# Reshaping a minibinder against a bacterial toxin, one side chain at a time

The surface this binder covers is a patch of β-strands, with a mix of charged and hydrophobic side chains, on the cytotoxic translational repressor of a Verrucomicrobiota toxin-antitoxin system. The 91-residue minibinder approaches it mainly through helices 3 and 4. Every structure and binding change here is a computer prediction, not a laboratory observation.

Target sequence: MSDRRRHYESHLSSAAAAFVIGLPRCKQRLVLDLADQLAAHPFQVSDYRETDAAGRMVENLLCDGYLFSYWVDHASREVRITDIIKI

Starting binder: SVREFLRRLAEEVERDFRAKGEDITGVVKLFLKGEVPKDIESSEAYGGLLIQLIKKVARAGKEGAKELAERAFKIIRERRRRVKEEMRKLQ

In silico complex, binder last:
Amino acid sequence: MSDRRRHYESHLSSAAAAFVIGLPRCKQRLVLDLADQLAAHPFQVSDYRETDAAGRMVENLLCDGYLFSYWVDHASREVRITDIIKI
Amino acid sequence: SVREFLRRLAEEVERDFRAKGEDITGVVKLFLKGEVPKDIESSEAYGGLLIQLIKKVARAGKEGAKELAERAFKIIRERRRRVKEEMRKLQ
């Protein structure tokens, strides 16, 4: 069977989802596409890595005027986006 | 007034880090003086401060969030580049 462990999916936290819902439709599509790109490249080097209170390595990547904060859950093969901020 | 607003936000970030068990007072002082830390550990904490400031400024809708973000990422990327070069020289 093909190894599915290299296929990652994006997951938006409640806060990130609320941010997206509040955008115009065209921007919603753009941001969701960027989120999918994060999941397509789960091993990419982000702009800044920090450790949260739970000890997770949180990645911060500025993309097309949006700052994505996320962590990569390798056990579940998910890129878990915890925050999105328009810059 | 923008300078005083940034001072208040930096103090909030300092309290947020302290609540997580991290003391970043030293890098907050450097930021307020307009200085950049030289050592790797302080540079990482400085990056953390800048990221949280960017988030707070952007959420408040205040002027200057984009400029602060551009400064912060430039600093962070340059420090990462330097660290990579130093590691390469040790090989």
């Amino acid at each position: 069977m093909s190894d599915r462990r290299r296929h990652y999916e994006s997951h938006l936290s409640s806060a990130a989802a609320a941010f997206v819902i509040g955008l115009p439709r065209c921007k919603q599509r753009l941001v969701l596409d960027l989120a999918d790109q994060l999941a397509a490249h789960p091993f990419q080097v982000s702009d800044y890595r920090e450790t949260d209170a739970a000890g997770r390595m949180v990645e911060n990547l500025l993309c097309d005027g949006y700052l994505f904060s996320y962590w990569v859950d390798h056990a579940s093969r998910e890129v878990r986006i915890t925050d999105i901020i328009k810059i | 007034s923008v300078r005083e607003f940034l001072r208040r936000l930096a103090e909030e970030v300092e309290r947020d880090f302290r609540a997580k068990g991290e003391d970043i007072t030293g890098v907050v002082k450097l930021f307020l003086k307009g200085e950049v830390p030289k050592d790797i550990e302080s540079s990482e904490a400085y990056g953390g401060l800048l990221i949280q400031l960017i988030k707070k400024v952007a959420r408040a809708g205040k002027e200057g969030a984009k400029e602060l973000a551009e400064r912060a990422f430039k600093i962070i990327r340059e420090r990462r580049r330097r660290v990579k070069e130093e590691m390469r020289k040790l090989q």

Each trial makes one substitution in the reference, the best design so far.

## Trial 1: R59E

Binder Arg59, on helix 3, forms a salt bridge with target Asp83. Computationally, the binder carrying R59E compares unfavorably with the reference, which stays. No reliable pose emerges, so the explanation is tentative: glutamate may repel the aspartate that arginine attracts.

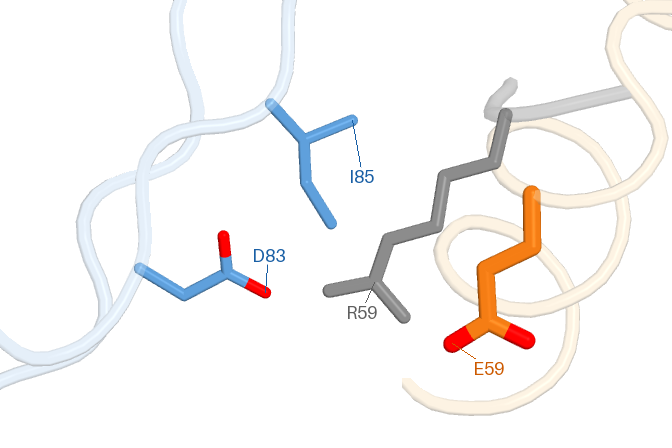
R59E near target Asp83 and Ile85, with the old side chain gray, the new one orange and target residues blue. These views use one predicted model apiece and draw its polar contacts as dashes; the description keeps to bonds found in a majority of the models.

## Trial 2: G47L

Binder Gly47, on helix 3, only grazes target Tyr48. With G47L, predicted binding rises sharply, and this design becomes the reference.

Leucine packs against the tyrosine, probably filling space that glycine leaves empty. Helix 4 also changes partners: Arg79 hydrogen-bonds to the backbone of target Asp47 and Arg80 pairs with its charge, while Phe73 leaves Asp47 and Ile76 leaves Tyr48.

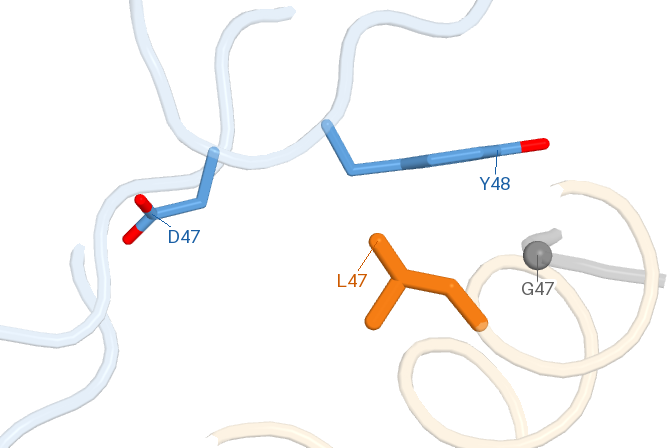
G47L beside target Asp47 and Tyr48.

## Trial 3: R80Y

Binder Arg80, on helix 4, now makes a salt bridge with target Asp47. Assuming the binder acquires R80Y, the modelled complex is less stable, so arginine stays. Tyrosine finds no lasting contact in this model, apparently leaving the lost charge pair uncompensated.

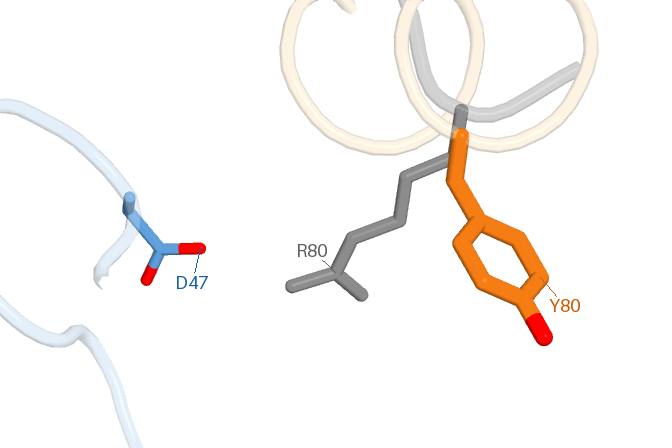
R80Y near target Asp47.

## Trial 4: A58H

Binder Ala58, on helix 3, brushes target Ile85. With A58H, the binder is expected to bind about equally well, and the reference is unchanged. Histidine packs on Ile85, and binder Ile76 and Arg80 reach target Leu62, but binder Lys66 loses target Ile87. The gains and loss may roughly cancel.

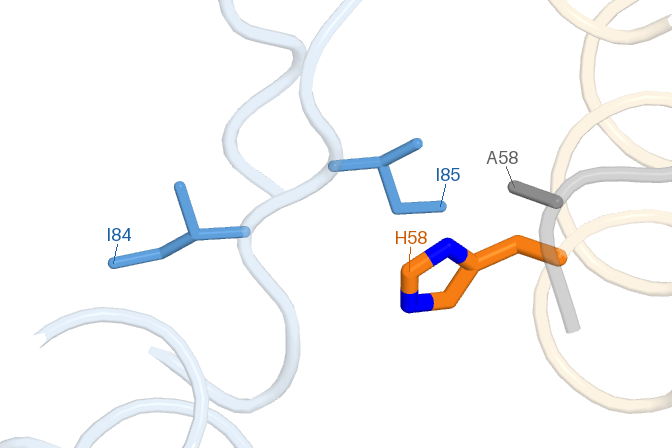
A58H beside target Ile84 and Ile85.

## Trial 5: Q52M

Binder Gln52, on helix 3, hydrogen-bonds to target Glu50. With Q52M included, the binder is predicted to outbind the reference, and it takes over that role.

Methionine packs on Glu50, plausibly fitting along the carbon stem of the side chain. Binder Ile76 also gains packing on target Leu62, and Arg80 a hydrogen bond to its backbone. Both appear with A58H too, so they seem insufficient to explain the gain.

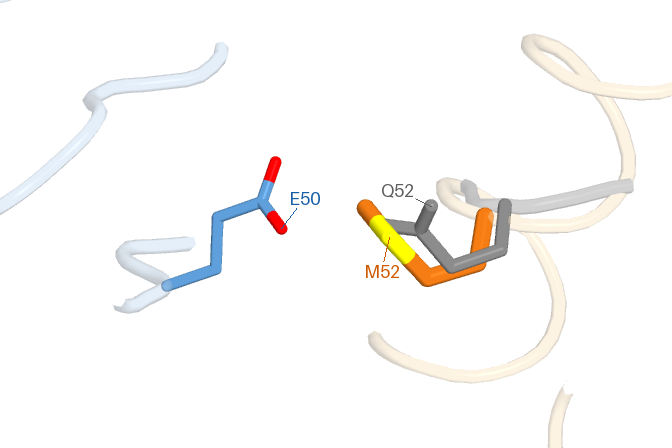
Q52M beside target Glu50.

## Trial 6: M52Y

Binder Met52 rests against target Glu50. The calculations indicate that M52Y disfavors complex formation, so methionine is kept. Tyrosine holds no consistent contact, perhaps because a rigid ring cannot settle where a flexible chain can.

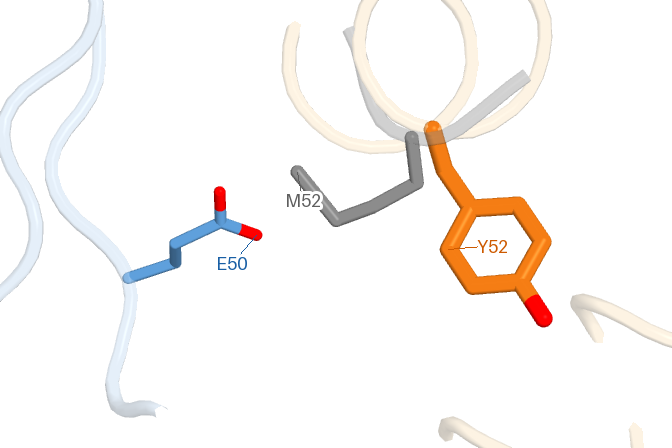
M52Y near target Glu50.

## Trial 7: I76K

Binder Ile76, on helix 4, packs on target Asp47 and Leu62. In the model, the binder carrying I76K binds comparably to the reference and is not adopted.

Lysine packs on Asp47, forms a salt bridge with it and hydrogen-bonds to the Leu62 backbone. However, binder Arg80 loses its own bridge to Asp47, among other changes, so one charge pair seems simply to replace another.

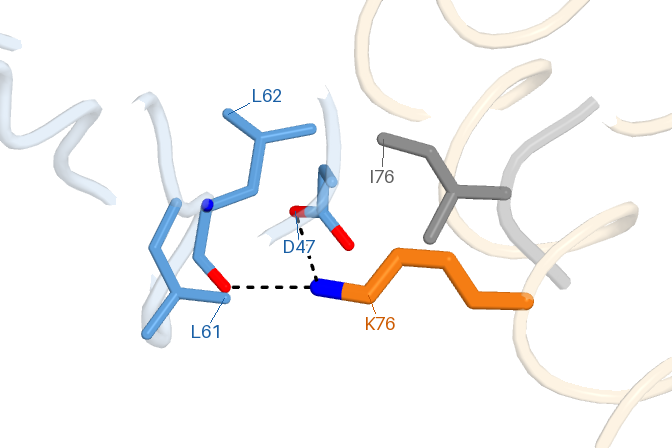
I76K with target Asp47, Leu61 and Leu62.

## Trial 8: K20Y

Binder Lys20, on helix 1, lightly touches target Glu50 and Thr51. If K20Y is applied, predicted binding falls steeply, and lysine stays. Tyrosine makes no persistent contact. Such light contacts do not explain so large a loss, though positive charge may matter near this acidic stretch.

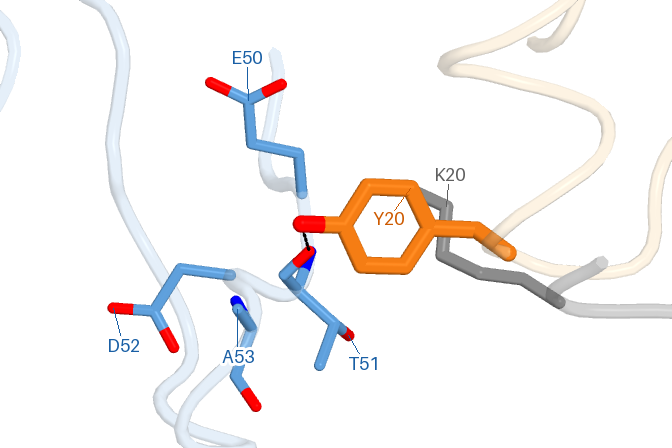
K20Y near target Glu50, Thr51, Asp52 and Ala53.

## Trial 9: R79M

Binder Arg79, on helix 4, hydrogen-bonds to the backbone of target Asp47. With R79M, the complex is predicted to be less stable, so the reference holds.

Methionine cannot donate that bond and finds no stable partner. Binder Ile76 and Arg80 also lose target Leu62, although Ile51 picks it up. Arginine may help position helix 4.

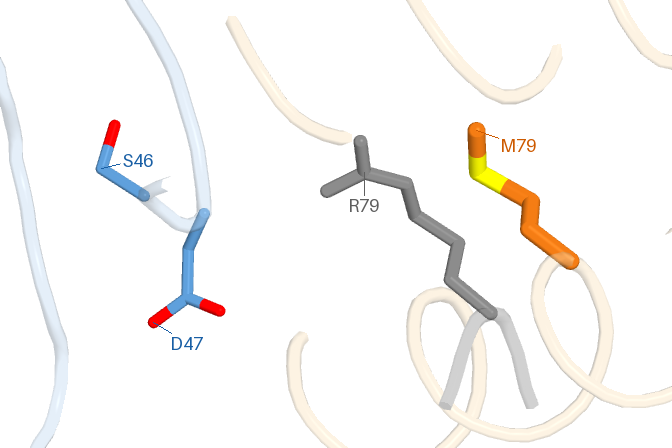
R79M near target Ser46 and Asp47.

## Trial 10: R59L

Binder Arg59 still pairs with target Asp83. If R59L is made, the binder is expected to bind about as well as the reference, which is retained. Leucine has no regular target contact, so the salt bridge looks dispensable. The R59E penalty therefore more likely comes from adding negative charge.

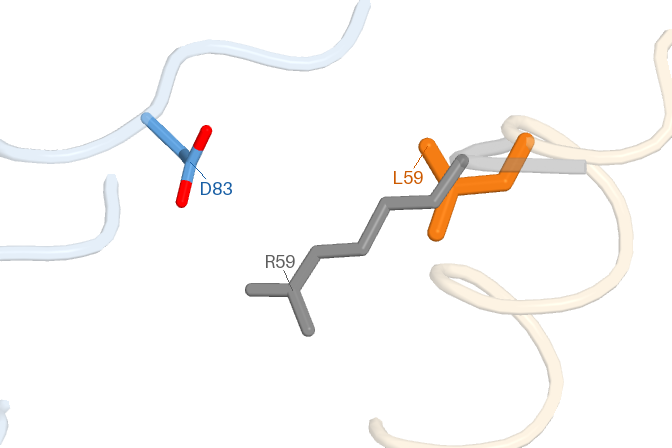
R59L near target Asp83.

## Trial 11: K55M

Binder Lys55, on helix 3, forms a salt bridge with target Glu50, hydrogen-bonds to Asn60 and Ser69, and packs on Leu67 and Ile85. With K55M, the binder is predicted to fall far behind the reference and is set aside.

Methionine preserves the packing but none of the polar bonds. Since its shape resembles lysine's, the charged tip is probably what matters.

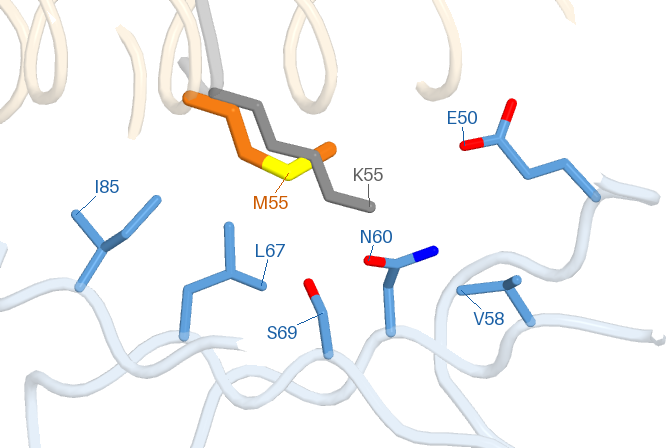
K55M among target Glu50, Val58, Asn60, Leu67, Ser69 and Ile85.

## Trial 12: K55L

Binder Lys55 again starts with its polar bonds to target Glu50, Asn60 and Ser69 and its packing on Leu67 and Ile85. By calculation, K55L strongly disfavors complex formation, so lysine remains. Leucine keeps only the Ile85 contact, again suggesting that hydrophobic bulk cannot replace the polar network.

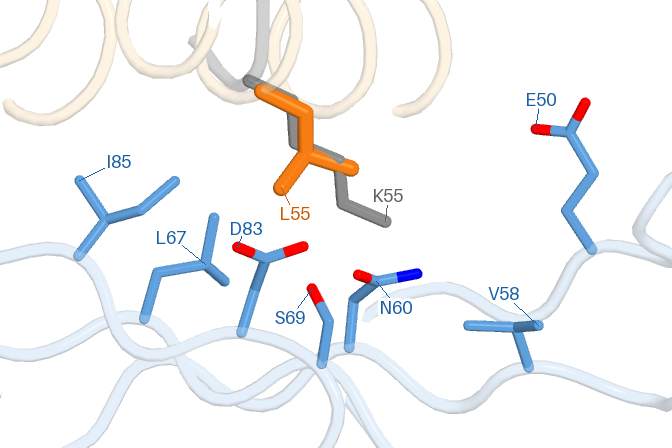
K55L among target Glu50, Val58, Asn60, Leu67, Ser69, Asp83 and Ile85.

## Trial 13: R80Y

In the current reference, binder Arg80 both pairs with target Asp47 and hydrogen-bonds to the Leu62 backbone. Computationally, the binder carrying R80Y compares very favorably and becomes the new reference.

The pose shifts, and tyrosine packs on Asp47 and Leu62 while hydrogen-bonding to the former and to the latter's backbone. Binder Ile51 gains target Asp47, and Ile54 gains Leu67 and Ile85. Contacts from binder Lys55 to Ile85, Arg59 to Asp83 and Ala69 to Ile87 disappear.

This design differs from that of trial 3 only by Q52M, so Met52 may favor an arrangement in which the ring can engage.

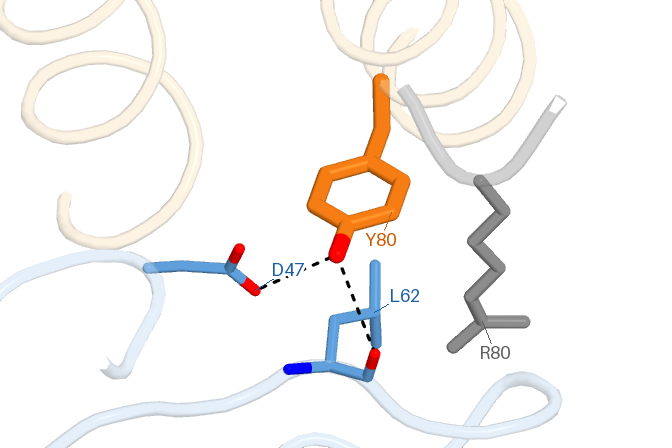
R80Y with target Asp47 and Leu62, the old binder laid onto the new pose.

## Trial 14: K55N

In the shifted pose, binder Lys55 bridges to target Glu50, hydrogen-bonds to Asn60 and packs on Leu67. With K55N, computed binding goes down, and lysine is kept.

Asparagine only skims Leu67 and Ile85, while binder Lys20 takes up a salt bridge with Glu50. Polarity without lysine's reach and charge appears insufficient.

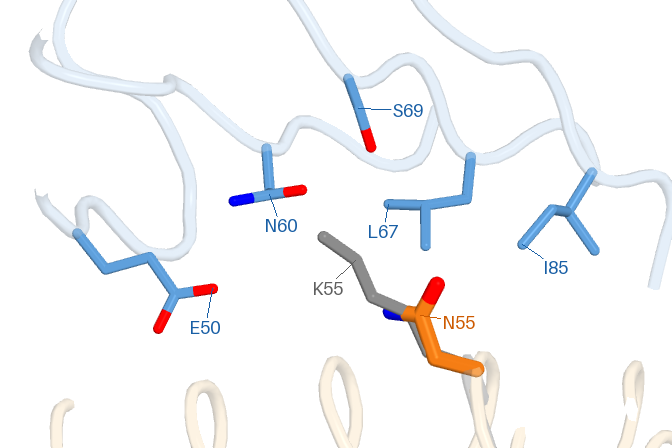
K55N among target Glu50, Asn60, Leu67, Ser69 and Ile85.

## Trial 15: Y80F

Binder Tyr80 packs on and hydrogen-bonds with target Asp47 and Leu62. Assuming the binder acquires Y80F, the modelled complex is much less stable, so tyrosine stays. Phenylalanine lacks only the hydroxyl yet keeps no steady contact, suggesting that hydrogen bonding holds the ring in place.

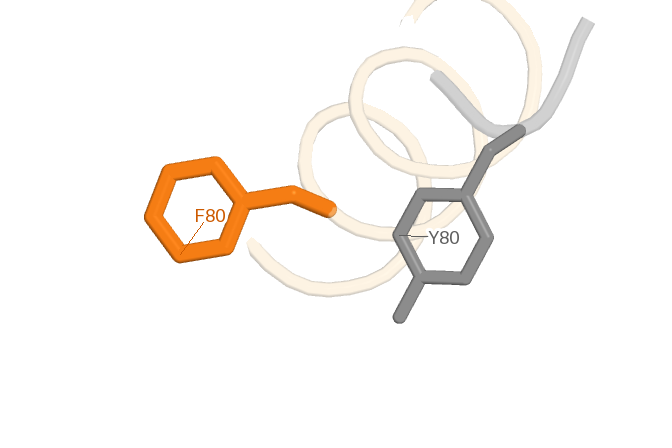
Y80F, with the old binder laid onto the new pose and no target residue close enough to draw.

## Trial 16: K20Q

Binder Lys20 now hydrogen-bonds to target Tyr48. If K20Q is made, the binder is predicted to bind far worse, and the reference stands.

Glutamine just brushes target Thr51, and the pose shifts. Binder Phe17 and Met52 lose Tyr48, while Ile51 trades Asp47 for Leu62. As with K20Y, removing the charge may unsettle this edge of the interface.

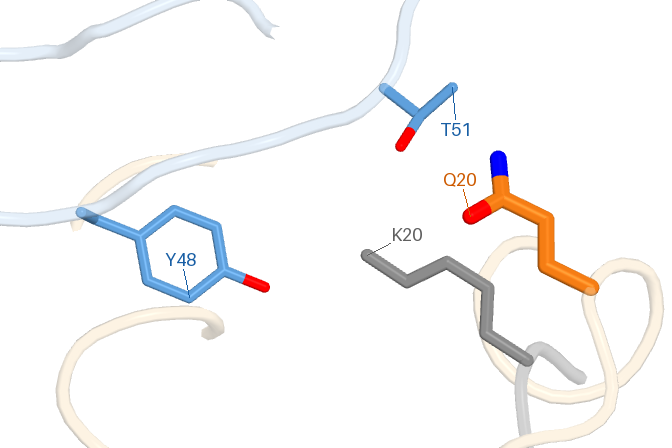
K20Q near target Tyr48 and Thr51.

## The resulting design

The best design carries G47L, Q52M and R80Y. It is predicted to bind far better than the start, with a confidently modelled interface.

Final binder: SVREFLRRLAEEVERDFRAKGEDITGVVKLFLKGEVPKDIESSEAYLGLLIMLIKKVARAGKEGAKELAERAFKIIRERYRRVKEEMRKLQ

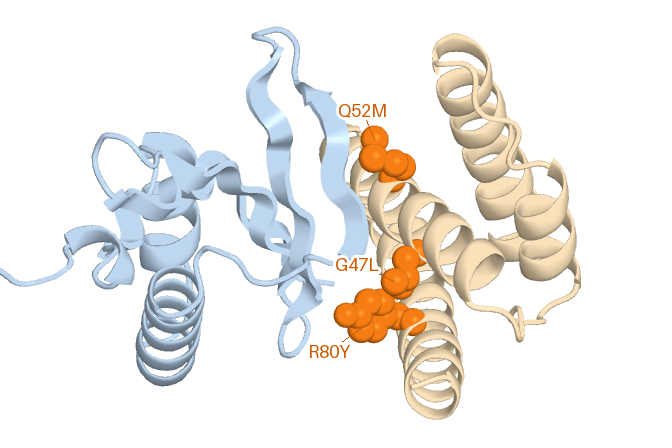
The whole final complex, target pale blue and binder pale orange, with side chains that differ from the start as orange spheres.

## What this target wants

The predictions favor a binder that surrounds target Asp47, Tyr48 and Glu50 with both packing and polar bonds. On helix 3, they prefer leucine over glycine at 47, flexible methionine at 52 and lysine at 55, reaching target Glu50 and Asn60. They also favor lysine at 20 and, with Met52 present, tyrosine at 80 against target Asp47 and Leu62. Arginine at 79 is preferred over methionine, though that comparison precedes the pose shift.

Binder Phe17, Ile51, Ile54 and Phe73 add hydrophobic packing across target Tyr48, Leu67, Ile85 and Ile87, and Lys84 pairs with Asp47, but none is varied here.

The models argue against removing the charge at 20 or 55, dropping the hydroxyl at 80, or placing tyrosine at 52 or glutamate at 59. Histidine at 58, leucine at 59 and lysine at 76 are tolerated without predicted benefit.